The target is a Mov34/MPN/PAD-1 family protein from Coriobacteriaceae.

Target sequence: MLEMLFADKARLLVPESVIEKVRKYKEEVGFRNESGGIILGSQSETGLDFVVKDMTLPSPTDDFGPYHYMRDKEAANKLIAKAWKESDGIINYLGEWHTHNESLPHPSYVDKDLMRQVAQNGSCLFDRAFMIILGYRGAAFVGEIDPGHQKVFLDSLYVDFYF

Starting minibinder sequence: SSPEFAEALVEAAEKIEDLEEKIYALMKIYAIAMKMYRETKDEELEKIVIELMQEVNKLQQKIEEEKYENQ

Modelled complex:
Amino acid sequence: MLEMLFADKARLLVPESVIEKVRKYKEEVGFRNESGGIILGSQSETGLDFVVKDMTLPSPTDDFGPYHYMRDKEAANKLIAKAWKESDGIINYLGEWHTHNESLPHPSYVDKDLMRQVAQNGSCLFDRAFMIILGYRGAAFVGEIDPGHQKVFLDSLYVDFYF
Amino acid sequence: SSPEFAEALVEAAEKIEDLEEKIYALMKIYAIAMKMYRETKDEELEKIVIELMQEVNKLQQKIEEEKYENQ
């Protein structure tokens, strides 16, 4: 279990099974092109504890390239709806993930703008959303978003994603 | 004790000159300190992990600034 503690005491937990899924996928496809998906998870009934259930792999309709990745919104919405229904309303959208072909990944303007749109659209059910950007050496940038106050990357971490 | 051990690791990592390698060392120390914090709930370890990541963020910001200065 990868555990992250933010300055506001929010915690993000990533199970080893999710880490292994992402690791195996990136071993198969490499980092030359960016790729990713959405983060699905849950929030505790009280407090700011978040558990990742899944980091989805790309859908065929996603937009890929050496310098960009964008998930297909309709495909992502279907995955969210399925997870919500199958979990009896517990699992929902928790954020975005993708890779950068760099050692220490840093969010681009486009990455920040995506999370601004997510915060503004009111589509986040939870008190926080997260962006995970994974580099080719195993370091990940993890940005914390407060959708309720429309704050993007109110805090951030750099973690060894494969620990 | 656990807090003193974590601080000793941080002190040793601060001697690393290469900013990227320093950040990688600090990320590994973060993982160790988070594991100890999870097991003990020690408030000093909580403070250490939060401050450690604030330092990592400052170092990353320095790397970004150096990129712009060399362009």
């Amino acid at each position: 279990m990868l555990e992250m503690l933010f300055a506001d005491k929010a915690r993000l937990l990533v199970p080893e099974s999710v880490i292994e899924k992402v690791r195996k996928y990136k071993e198969e496809v490499g980092f030359r092109n960016e790729s990713g998906g959405i983060i699905l998870g849950s929030q505790s009934e009280t407090g700011l504890d978040f558990v990742v259930k899944d980091m989805t792999l790309p859908s065929p309709t996603d937009d890929f390239g050496p310098y960009h990745y964008m998930r297909d919104k309709e495909a992502a919405n279907k995955l969210i709806a399925k997870a919500w229904k199958e979990s009896d309303g517990i699992i929902n959208y928790l954020g975005e993930w993708h890779t950068h072909n760099e050692s220490l990944p840093h969010p681009s303007y486009v990455d920040k703008d995506l999370m601004r749109q997510v915060a503004q659209n009111g589509s986040c059910l939870f008190d926080r959303a997260f962006m995970i950007i994974l580099g080719y050496r195993g370091a990940a940038f993890v940005g914390e978003i407060d959708p309720g106050h429309q704050k993007v990357f109110l805090d951030s971490l750099y973690v060894d994603f494969y620990f | 004790s656990s807090p003193e051990f974590a601080e000793a690791l941080v002190e040793a990592a601060e001697k690393i000159e290469d900013l990227e390698e320093k950040i990688y060392a600090l990320m590994k120390i973060y993982a160790i300190a988070m594991k100890m914090y999870r097991e003990t709930k020690d408030e000093e370890l909580e403070k250490i992990v939060i401050e450690l990541m604030q330092e990592v963020n400052k170092l990353q910001q320095k790397i970004e600034e150096e990129k712009y200065e060399n362009q």

Nothing here is measured in the laboratory: structures are predicted, and each effect is judged by a computed score.

The first design, p.Tyr24Phe/p.Glu46Ala, scores about level with the starting binder, which remains the template. On binder helix 2, Phe24 gives up the tyrosine's hydrogen bonds to target Ser103 but still packs against target Leu104, Arg137 and Ala139. On helix 3, Ala46 loses the salt bridge to target Lys9, and binder Glu43 forms one instead. Retained ring packing and a substitute charge partner may explain the tolerance.

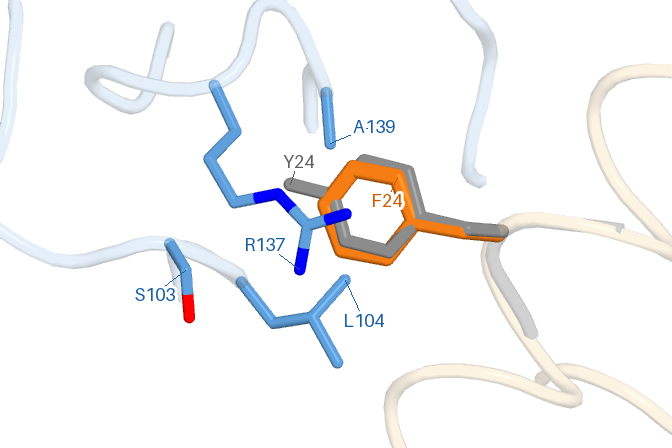
The p.Tyr24Phe replacement is shown with the old side chain in gray, the new one in orange, and target Ser103, Leu104, Arg137 and Ala139 in blue. In every panel, a dashed line is a polar contact in that particular model; the text goes by what most predictions agree on, which may be fewer bonds.

With p.Met34Gln/p.Tyr37Ser/p.Val56Thr, predicted affinity is much lower. Binder Gln34 keeps the methionine's contact with target Glu3 but not with Leu5. Ser37 loses the tyrosine's marginal contact with that leucine, and Thr56 no longer rests against target Tyr158. Binder Ile50 also leaves Leu5. All three replacements put small or polar groups beside hydrophobic target side chains, a plausible shared cause.

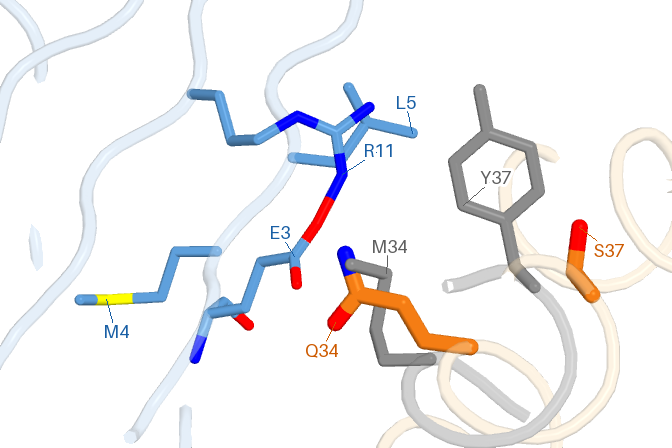
Replacements p.Met34Gln/p.Tyr37Ser are shown with target Glu3, Met4, Leu5 and Arg11.

Design p.Tyr24Phe/p.Met27Ala underperforms the template in silico. Binder Met27 spans target Ala139, Tyr158 and Val159, whereas alanine reaches only Val159. Phe24 loses its contact with target Leu104 here, and binder Glu20 its salt bridge to target Arg137. Since Phe24 is tolerated in the first design, shortening residue 27 is the likelier cause.

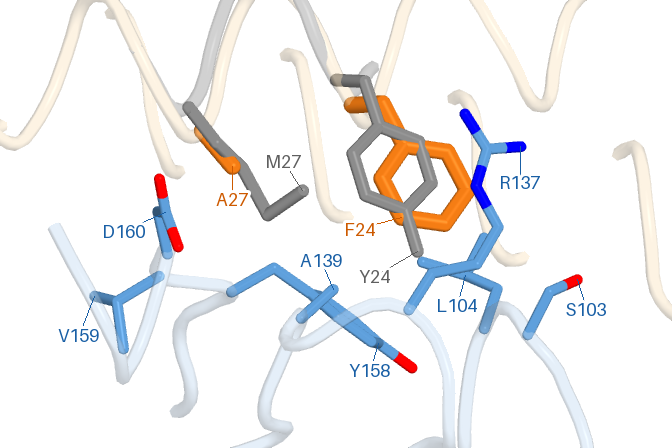
Replacements p.Tyr24Phe/p.Met27Ala are shown with target Ser103, Leu104, Arg137, Ala139, Tyr158, Val159 and Asp160.

Design p.Tyr24Phe/p.Gln60Met is predicted to bind more tightly and becomes the template. On helix 3, binder Gln60 packs only against target Tyr158, while the flexible, nonpolar methionine also reaches Leu104. Phe24 lies against target Ser103, Leu104, Arg137 and Ala139, without the tyrosine's hydrogen bonds. Fuller hydrophobic cover of Leu104 may account for the gain, although neither replacement is tested alone.

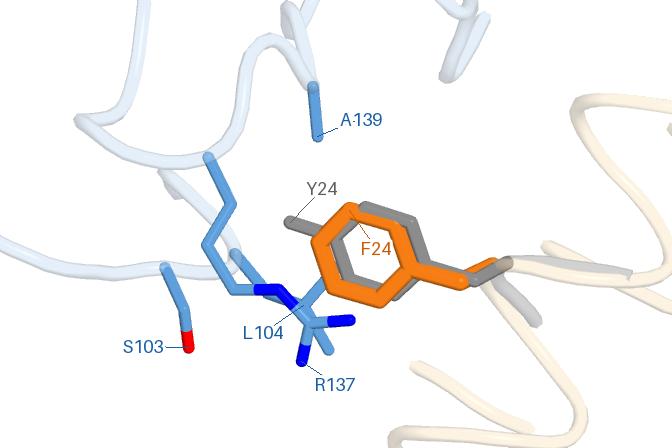
The p.Tyr24Phe replacement is shown with target Ser103, Leu104, Arg137 and Ala139.

A large predicted loss follows p.Glu20Val/p.Lys41Glu/p.Met60Leu. Binder Val20 still touches target Leu104 but cannot make the glutamate's hydrogen bond to Ser103 or salt bridge to Arg137. In a binder loop, Glu41 removes the positive charge near target Arg11 without forming a steady contact. Leu60 keeps both of the methionine's partners. The missing polar bonds at position 20 are a likely contributor, though binder Val56 and Asn57 also lose contacts.

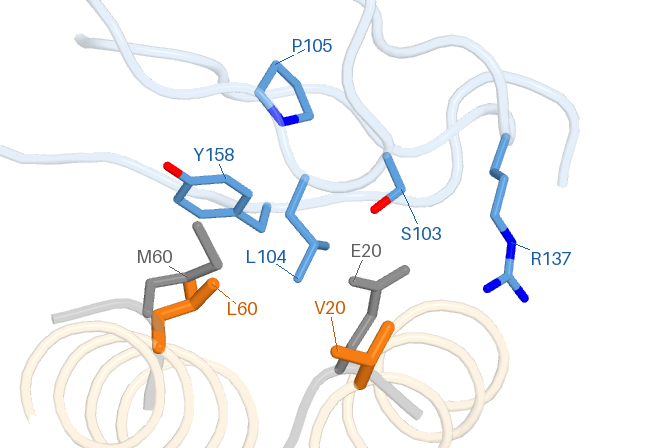
Replacements p.Glu20Val/p.Met60Leu are shown with target Ser103, Leu104, Pro105, Arg137 and Tyr158.

Design p.Met27Trp/p.Val56Phe is far inferior by the score. In the template, binder Met27 and Val56 both lie against target Tyr158. Two large aromatic side chains may overcrowd this spot, but the complex is not modelled with enough confidence to read their contacts.

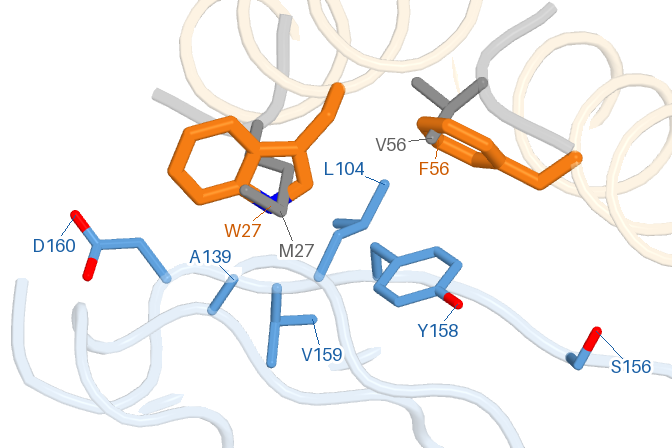
Replacements p.Met27Trp/p.Val56Phe are shown with target Leu104, Ala139, Ser156, Tyr158, Val159 and Asp160.

Design p.Met27Ile/p.Met34Ile/p.Met53Leu is predicted to bind much more weakly. Binder Ile27 retains the methionine's contacts and adds target Asp160. Ile34 loses target Met4, and Leu53 keeps target Leu157 but loses Tyr158. Binder Ile50 also parts from target Leu5. Three branched side chains may fit the target's strands less readily than flexible methionines, but the contacts do not identify a single cause.

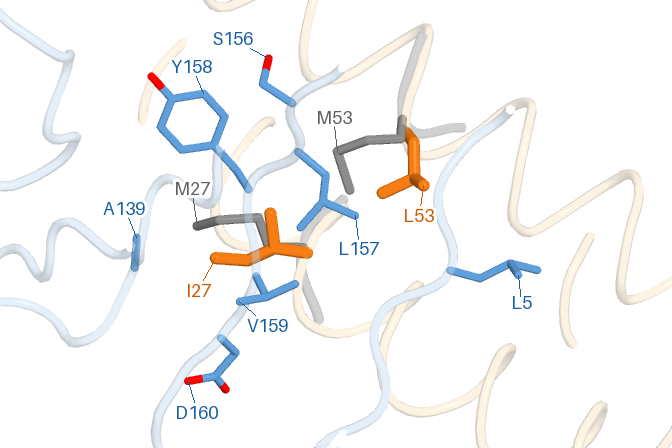
Replacements p.Met27Ile/p.Met53Leu are shown with target Leu5, Ala139, Ser156, Leu157, Tyr158, Val159 and Asp160.

Predicted affinity is lower for p.Ala6Val/p.Glu7Arg/p.Met27Arg. Binder positions 6 and 7, on helix 1, make no steady target contact before or after. Arg27 gains a salt bridge to target Asp160 and keeps Tyr158 and Val159, but leaves Ala139. Meanwhile, binder Glu20 and Glu21 lose their salt bridges to target Arg137, and Glu20 its hydrogen bond to Ser103. The new ion pair apparently does not make up for these losses.

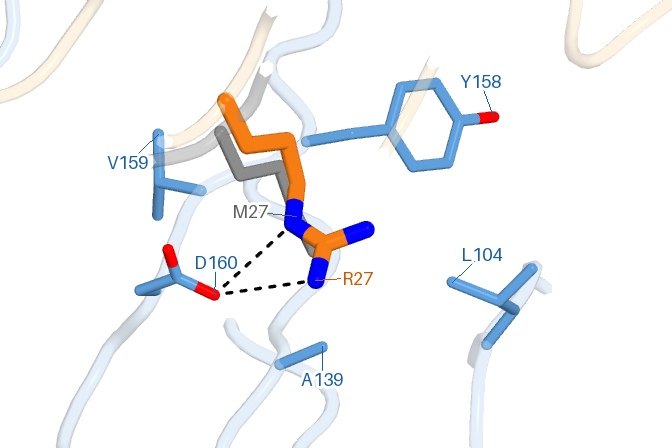
The p.Met27Arg replacement is shown with target Leu104, Ala139, Tyr158, Val159 and Asp160.

Design p.Glu20Phe/p.Met60Leu underperforms by a wide margin in silico. Binder Phe20, like valine, touches target Leu104 but offers no polar partner to Ser103 or Arg137. Leu60 this time contacts only target Tyr158, losing Leu104. Both designs lacking Glu20 fare badly, which suggests that the carboxylate matters. Both also carry Leu60, so the two effects cannot be separated.

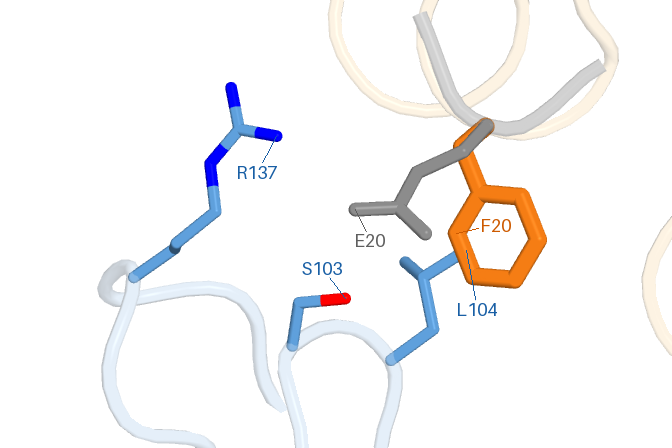
The p.Glu20Phe replacement is shown with target Ser103, Leu104 and Arg137.

For p.Tyr30Glu/p.Val56Leu/p.Glu64Asp, the result is a large predicted loss. Binder Tyr30 hydrogen-bonds to the backbone of target Leu5 and packs against Val159, while glutamate does neither. Leu56 only grazes target Tyr158, and binder Met34 loses target Met4 and Leu5. Asp64 adds a hydrogen bond to target His106. Removing a tyrosine that engages two target strands probably contributes substantially.

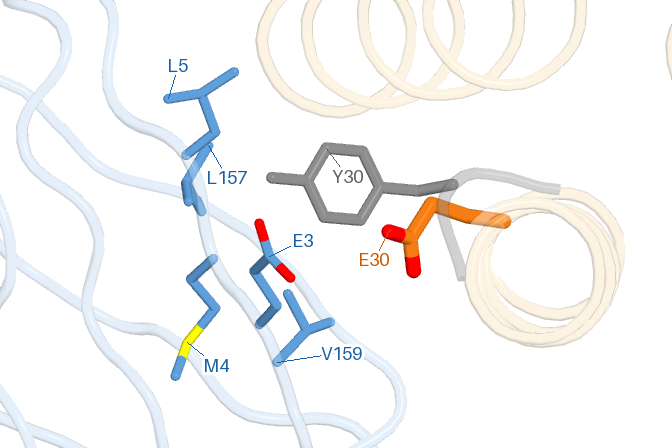
The p.Tyr30Glu replacement is shown with target Glu3, Met4, Leu5, Leu157 and Val159.

Design p.Ala31Ser/p.Ile50Leu/p.Met53Ser is superior by the score and becomes the template. Binder Ala31 has no steady contact, whereas Ser31 and its neighbor Ile32 both meet target Phe163. Helix 3 makes fewer contacts: Leu50 keeps target Leu5 but not Ala7 or Lys9, and Ser53 only brushes target Leu157 and leaves Tyr158. The new Phe163 contacts may help, or the smaller residue 53 may let the helices settle differently. The gain cannot be assigned to one replacement.

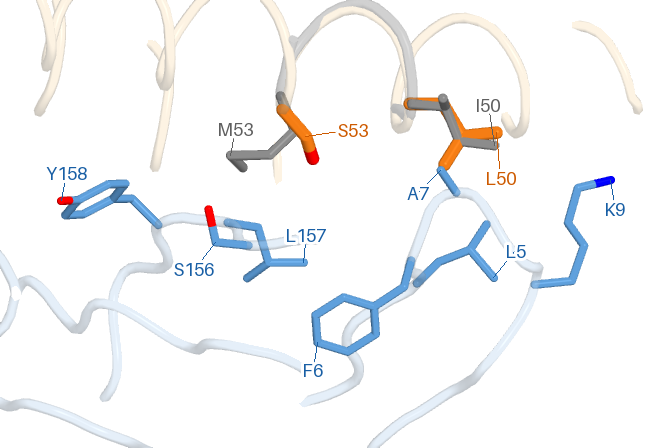
Replacements p.Ile50Leu/p.Met53Ser are shown with target Leu5, Phe6, Ala7, Lys9, Ser156, Leu157 and Tyr158.

Predicted affinity is essentially unchanged by p.Met27Ile/p.Glu51Asp, and the template stays. Binder Ile27 exchanges target Ala139 for Asp160 while still covering Tyr158 and Val159. Position 51 has no steady target contact with either acid. Binder Arg38 loses its salt bridge to target Glu3 at no evident cost. A nonpolar side chain of roughly methionine's size seems sufficient at position 27 in this template.

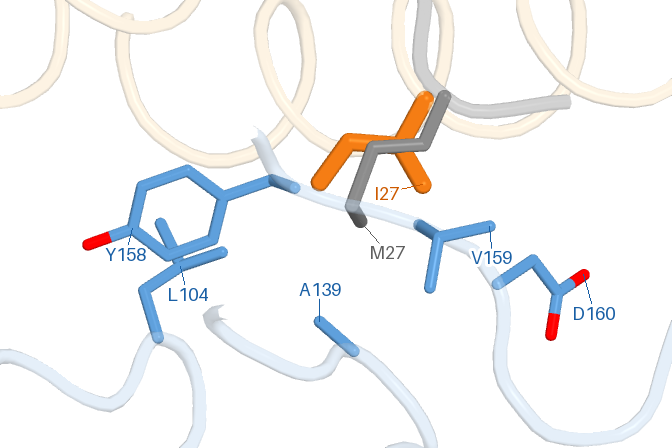
The p.Met27Ile replacement is shown with target Leu104, Ala139, Tyr158, Val159 and Asp160.

Design p.Glu21Ala/p.Ile23Leu is predicted to bind more weakly. Binder Ala21 cannot form the glutamate's salt bridge to target Arg137, while Leu23 packs against target Leu104 as isoleucine does. Elsewhere, binder Val56 loses target Tyr158, and binder Lys67 its salt bridge to target Glu102. Reduced charge pairing is the simplest reading, though the leucine's different shape may also matter.

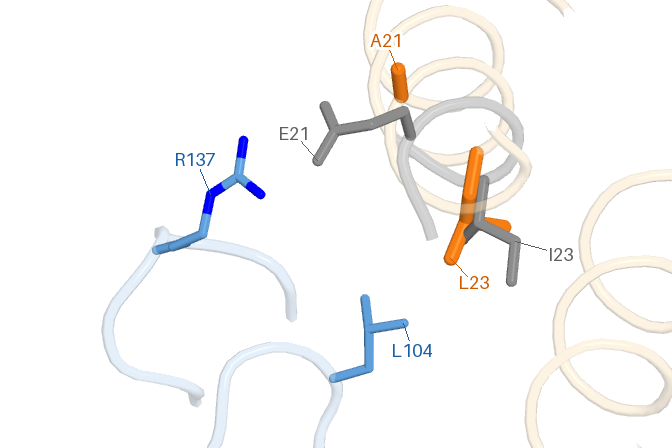
Replacements p.Glu21Ala/p.Ile23Leu are shown with target Leu104 and Arg137.

Design p.Ile23Val/p.Ser53Gln performs on a par with the template in silico and is not adopted. The smaller binder Val23 still reaches target Leu104. Gln53 packs against target Leu157, which serine hardly touches, and hydrogen-bonds to the backbone of Tyr158. These additions bring no net gain, so either they contribute little or the valine offsets them.

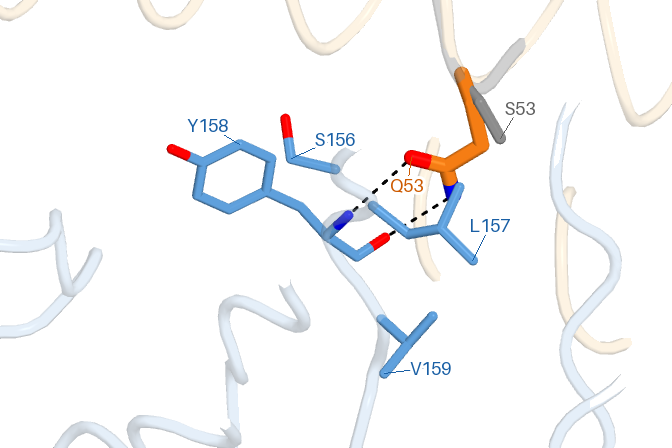
The p.Ser53Gln replacement is shown with target Ser156, Leu157, Tyr158 and Val159.

The score is about the same with p.Val10Ile/p.Glu14Asn/p.Met27Ile, leaving the template in place. Binder positions 10 and 14, on helix 1, have no steady target contact in either form. Ile27 again covers target Tyr158, Val159 and Asp160 and leaves Ala139. Its repeated tolerance suggests that the loss with p.Met27Ile/p.Met34Ile/p.Met53Leu arises from the other replacements or from their combination in the earlier template.

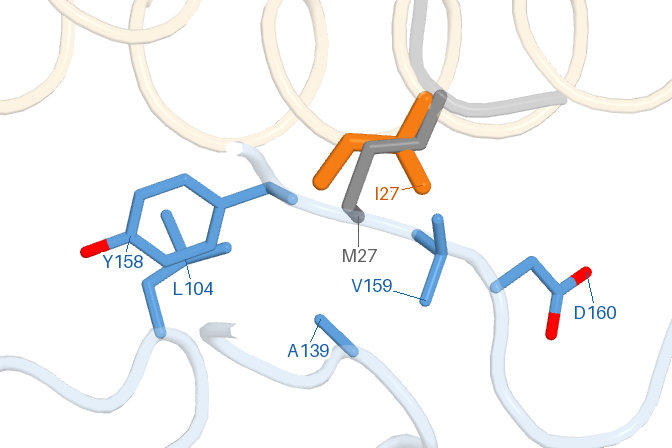
The p.Met27Ile replacement is shown with target Leu104, Ala139, Tyr158, Val159 and Asp160.

Design p.Val56Ala/p.Glu64Asp gives a predicted loss. Binder Ala56 scarcely reaches target Tyr158, against which valine packs, and Asp64 trades packing on target His106 for a hydrogen bond. Binder Ser31 and Ile32 lose target Phe163, and binder Lys67 loses target Glu102. Every design that replaces Val56 is inferior by the score, consistent with a close fit to Tyr158, although each carries other replacements.

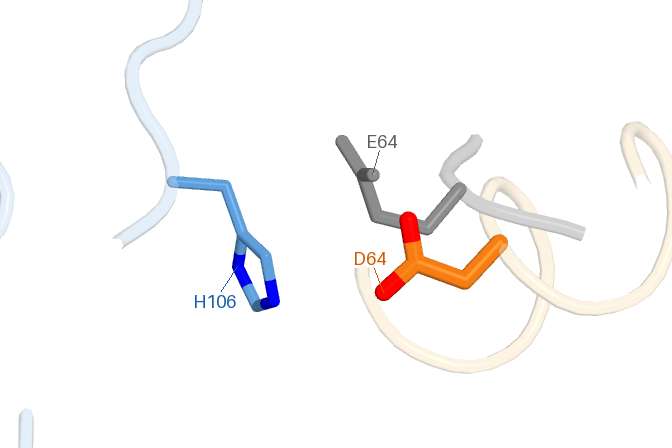
The p.Glu64Asp replacement is shown with target His106.

With p.Ser31Glu/p.Met60Phe, the binder underperforms in silico. Binder Glu31 keeps the serine's contact with target Phe163, but neighboring Ile32 loses its own. Phe60 retains target Leu104 and Tyr158 and adds Pro105 and His106. The broader contact does not explain the decline. A charge beside Phe163, or a rigid ring in place of methionine, may fit poorly.

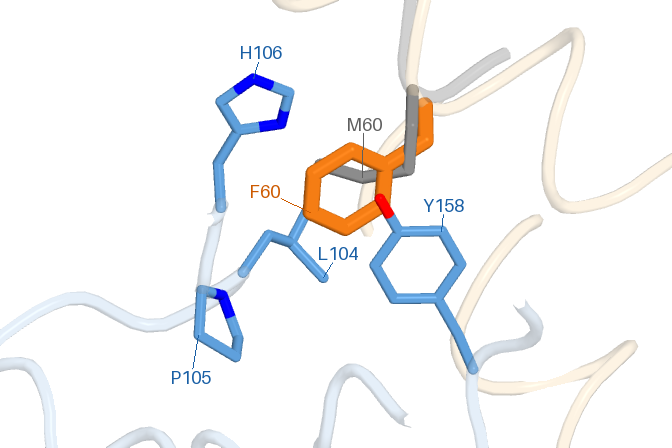
The p.Met60Phe replacement is shown with target Leu104, Pro105, His106 and Tyr158.

Predicted affinity is lower with p.Phe24Ala/p.Leu50Arg. Binder Ala24 loses all of the ring's packing against target Ser103, Leu104, Arg137 and Ala139, and the polar bonds from binder Glu20 and Glu21 to this region disappear too. Arg50 keeps target Leu5, hydrogen-bonds to its backbone, reaches Phe6 and Ala7, and forms a salt bridge with Asp155. These gains apparently cannot offset the missing ring, which may also help position the two glutamates.

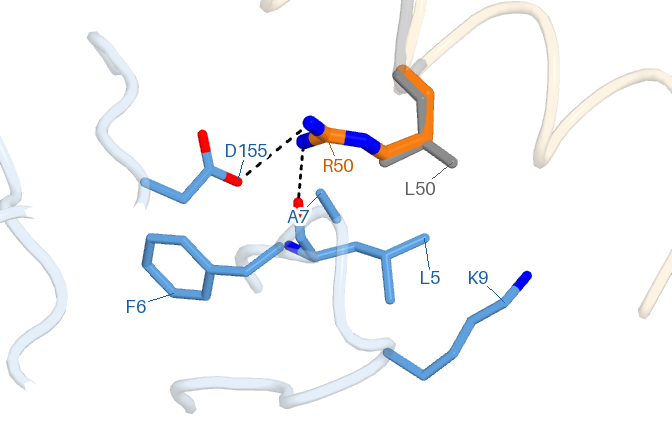
The p.Leu50Arg replacement is shown with target Leu5, Phe6, Ala7, Lys9 and Asp155.

The best design overall is the template carrying p.Tyr24Phe/p.Ala31Ser/p.Ile50Leu/p.Met53Ser/p.Gln60Met. It is far superior to the starting binder by the score, and its interface is modelled with confidence.

Final minibinder sequence: SSPEFAEALVEAAEKIEDLEEKIFALMKIYSIAMKMYRETKDEELEKIVLELSQEVNKLMQKIEEEKYENQ

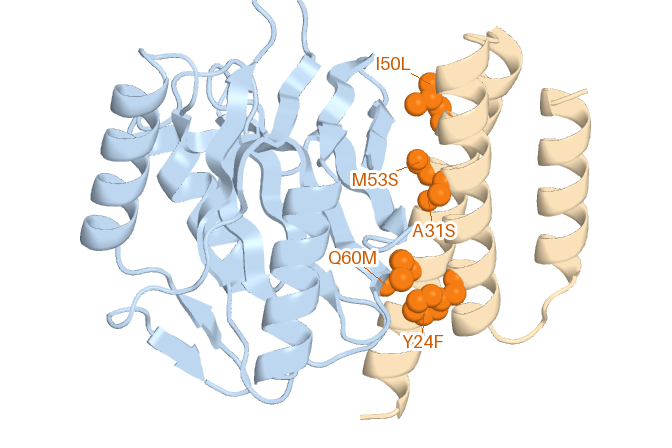
The whole final complex is shown with the target in pale blue, the binder in pale orange, and the side chains that differ from the start as orange spheres.

For this target, the predictions favor hydrophobic packing from binder helices 2 and 3, flanked by charge pairs, with the caveat that replacements are only tested in combination. At the target loops bearing Ser103, Leu104 and Arg137, they favor an aromatic ring at binder position 24, whose hydroxyl is dispensable, and glutamates at 20 and 21. Isoleucine or valine serves at 23, and methionine at 60 links target Leu104 to Tyr158.

Along the target strand bearing Tyr158 and Val159, the favored binder residues are methionine or isoleucine at 27 and valine at 56, while 53 accepts serine or glutamine. Around target Leu5, the predictions favor binder Tyr30 with its hydrogen bond to the target backbone, together with Met34 and Leu50. Binder Ser31 and Ile32 extend the interface to target Phe163, and Glu64 lies against target His106.

The predictions argue against removing the acids that face target Arg137, cutting binder residues 24, 27 or 56 down to alanine, enlarging 27 and 56 together to aromatics, or placing polar residues at 30 and 34. An added salt bridge or broader contact is not by itself a predicted gain, particularly when the existing bonds to target Arg137 are lost.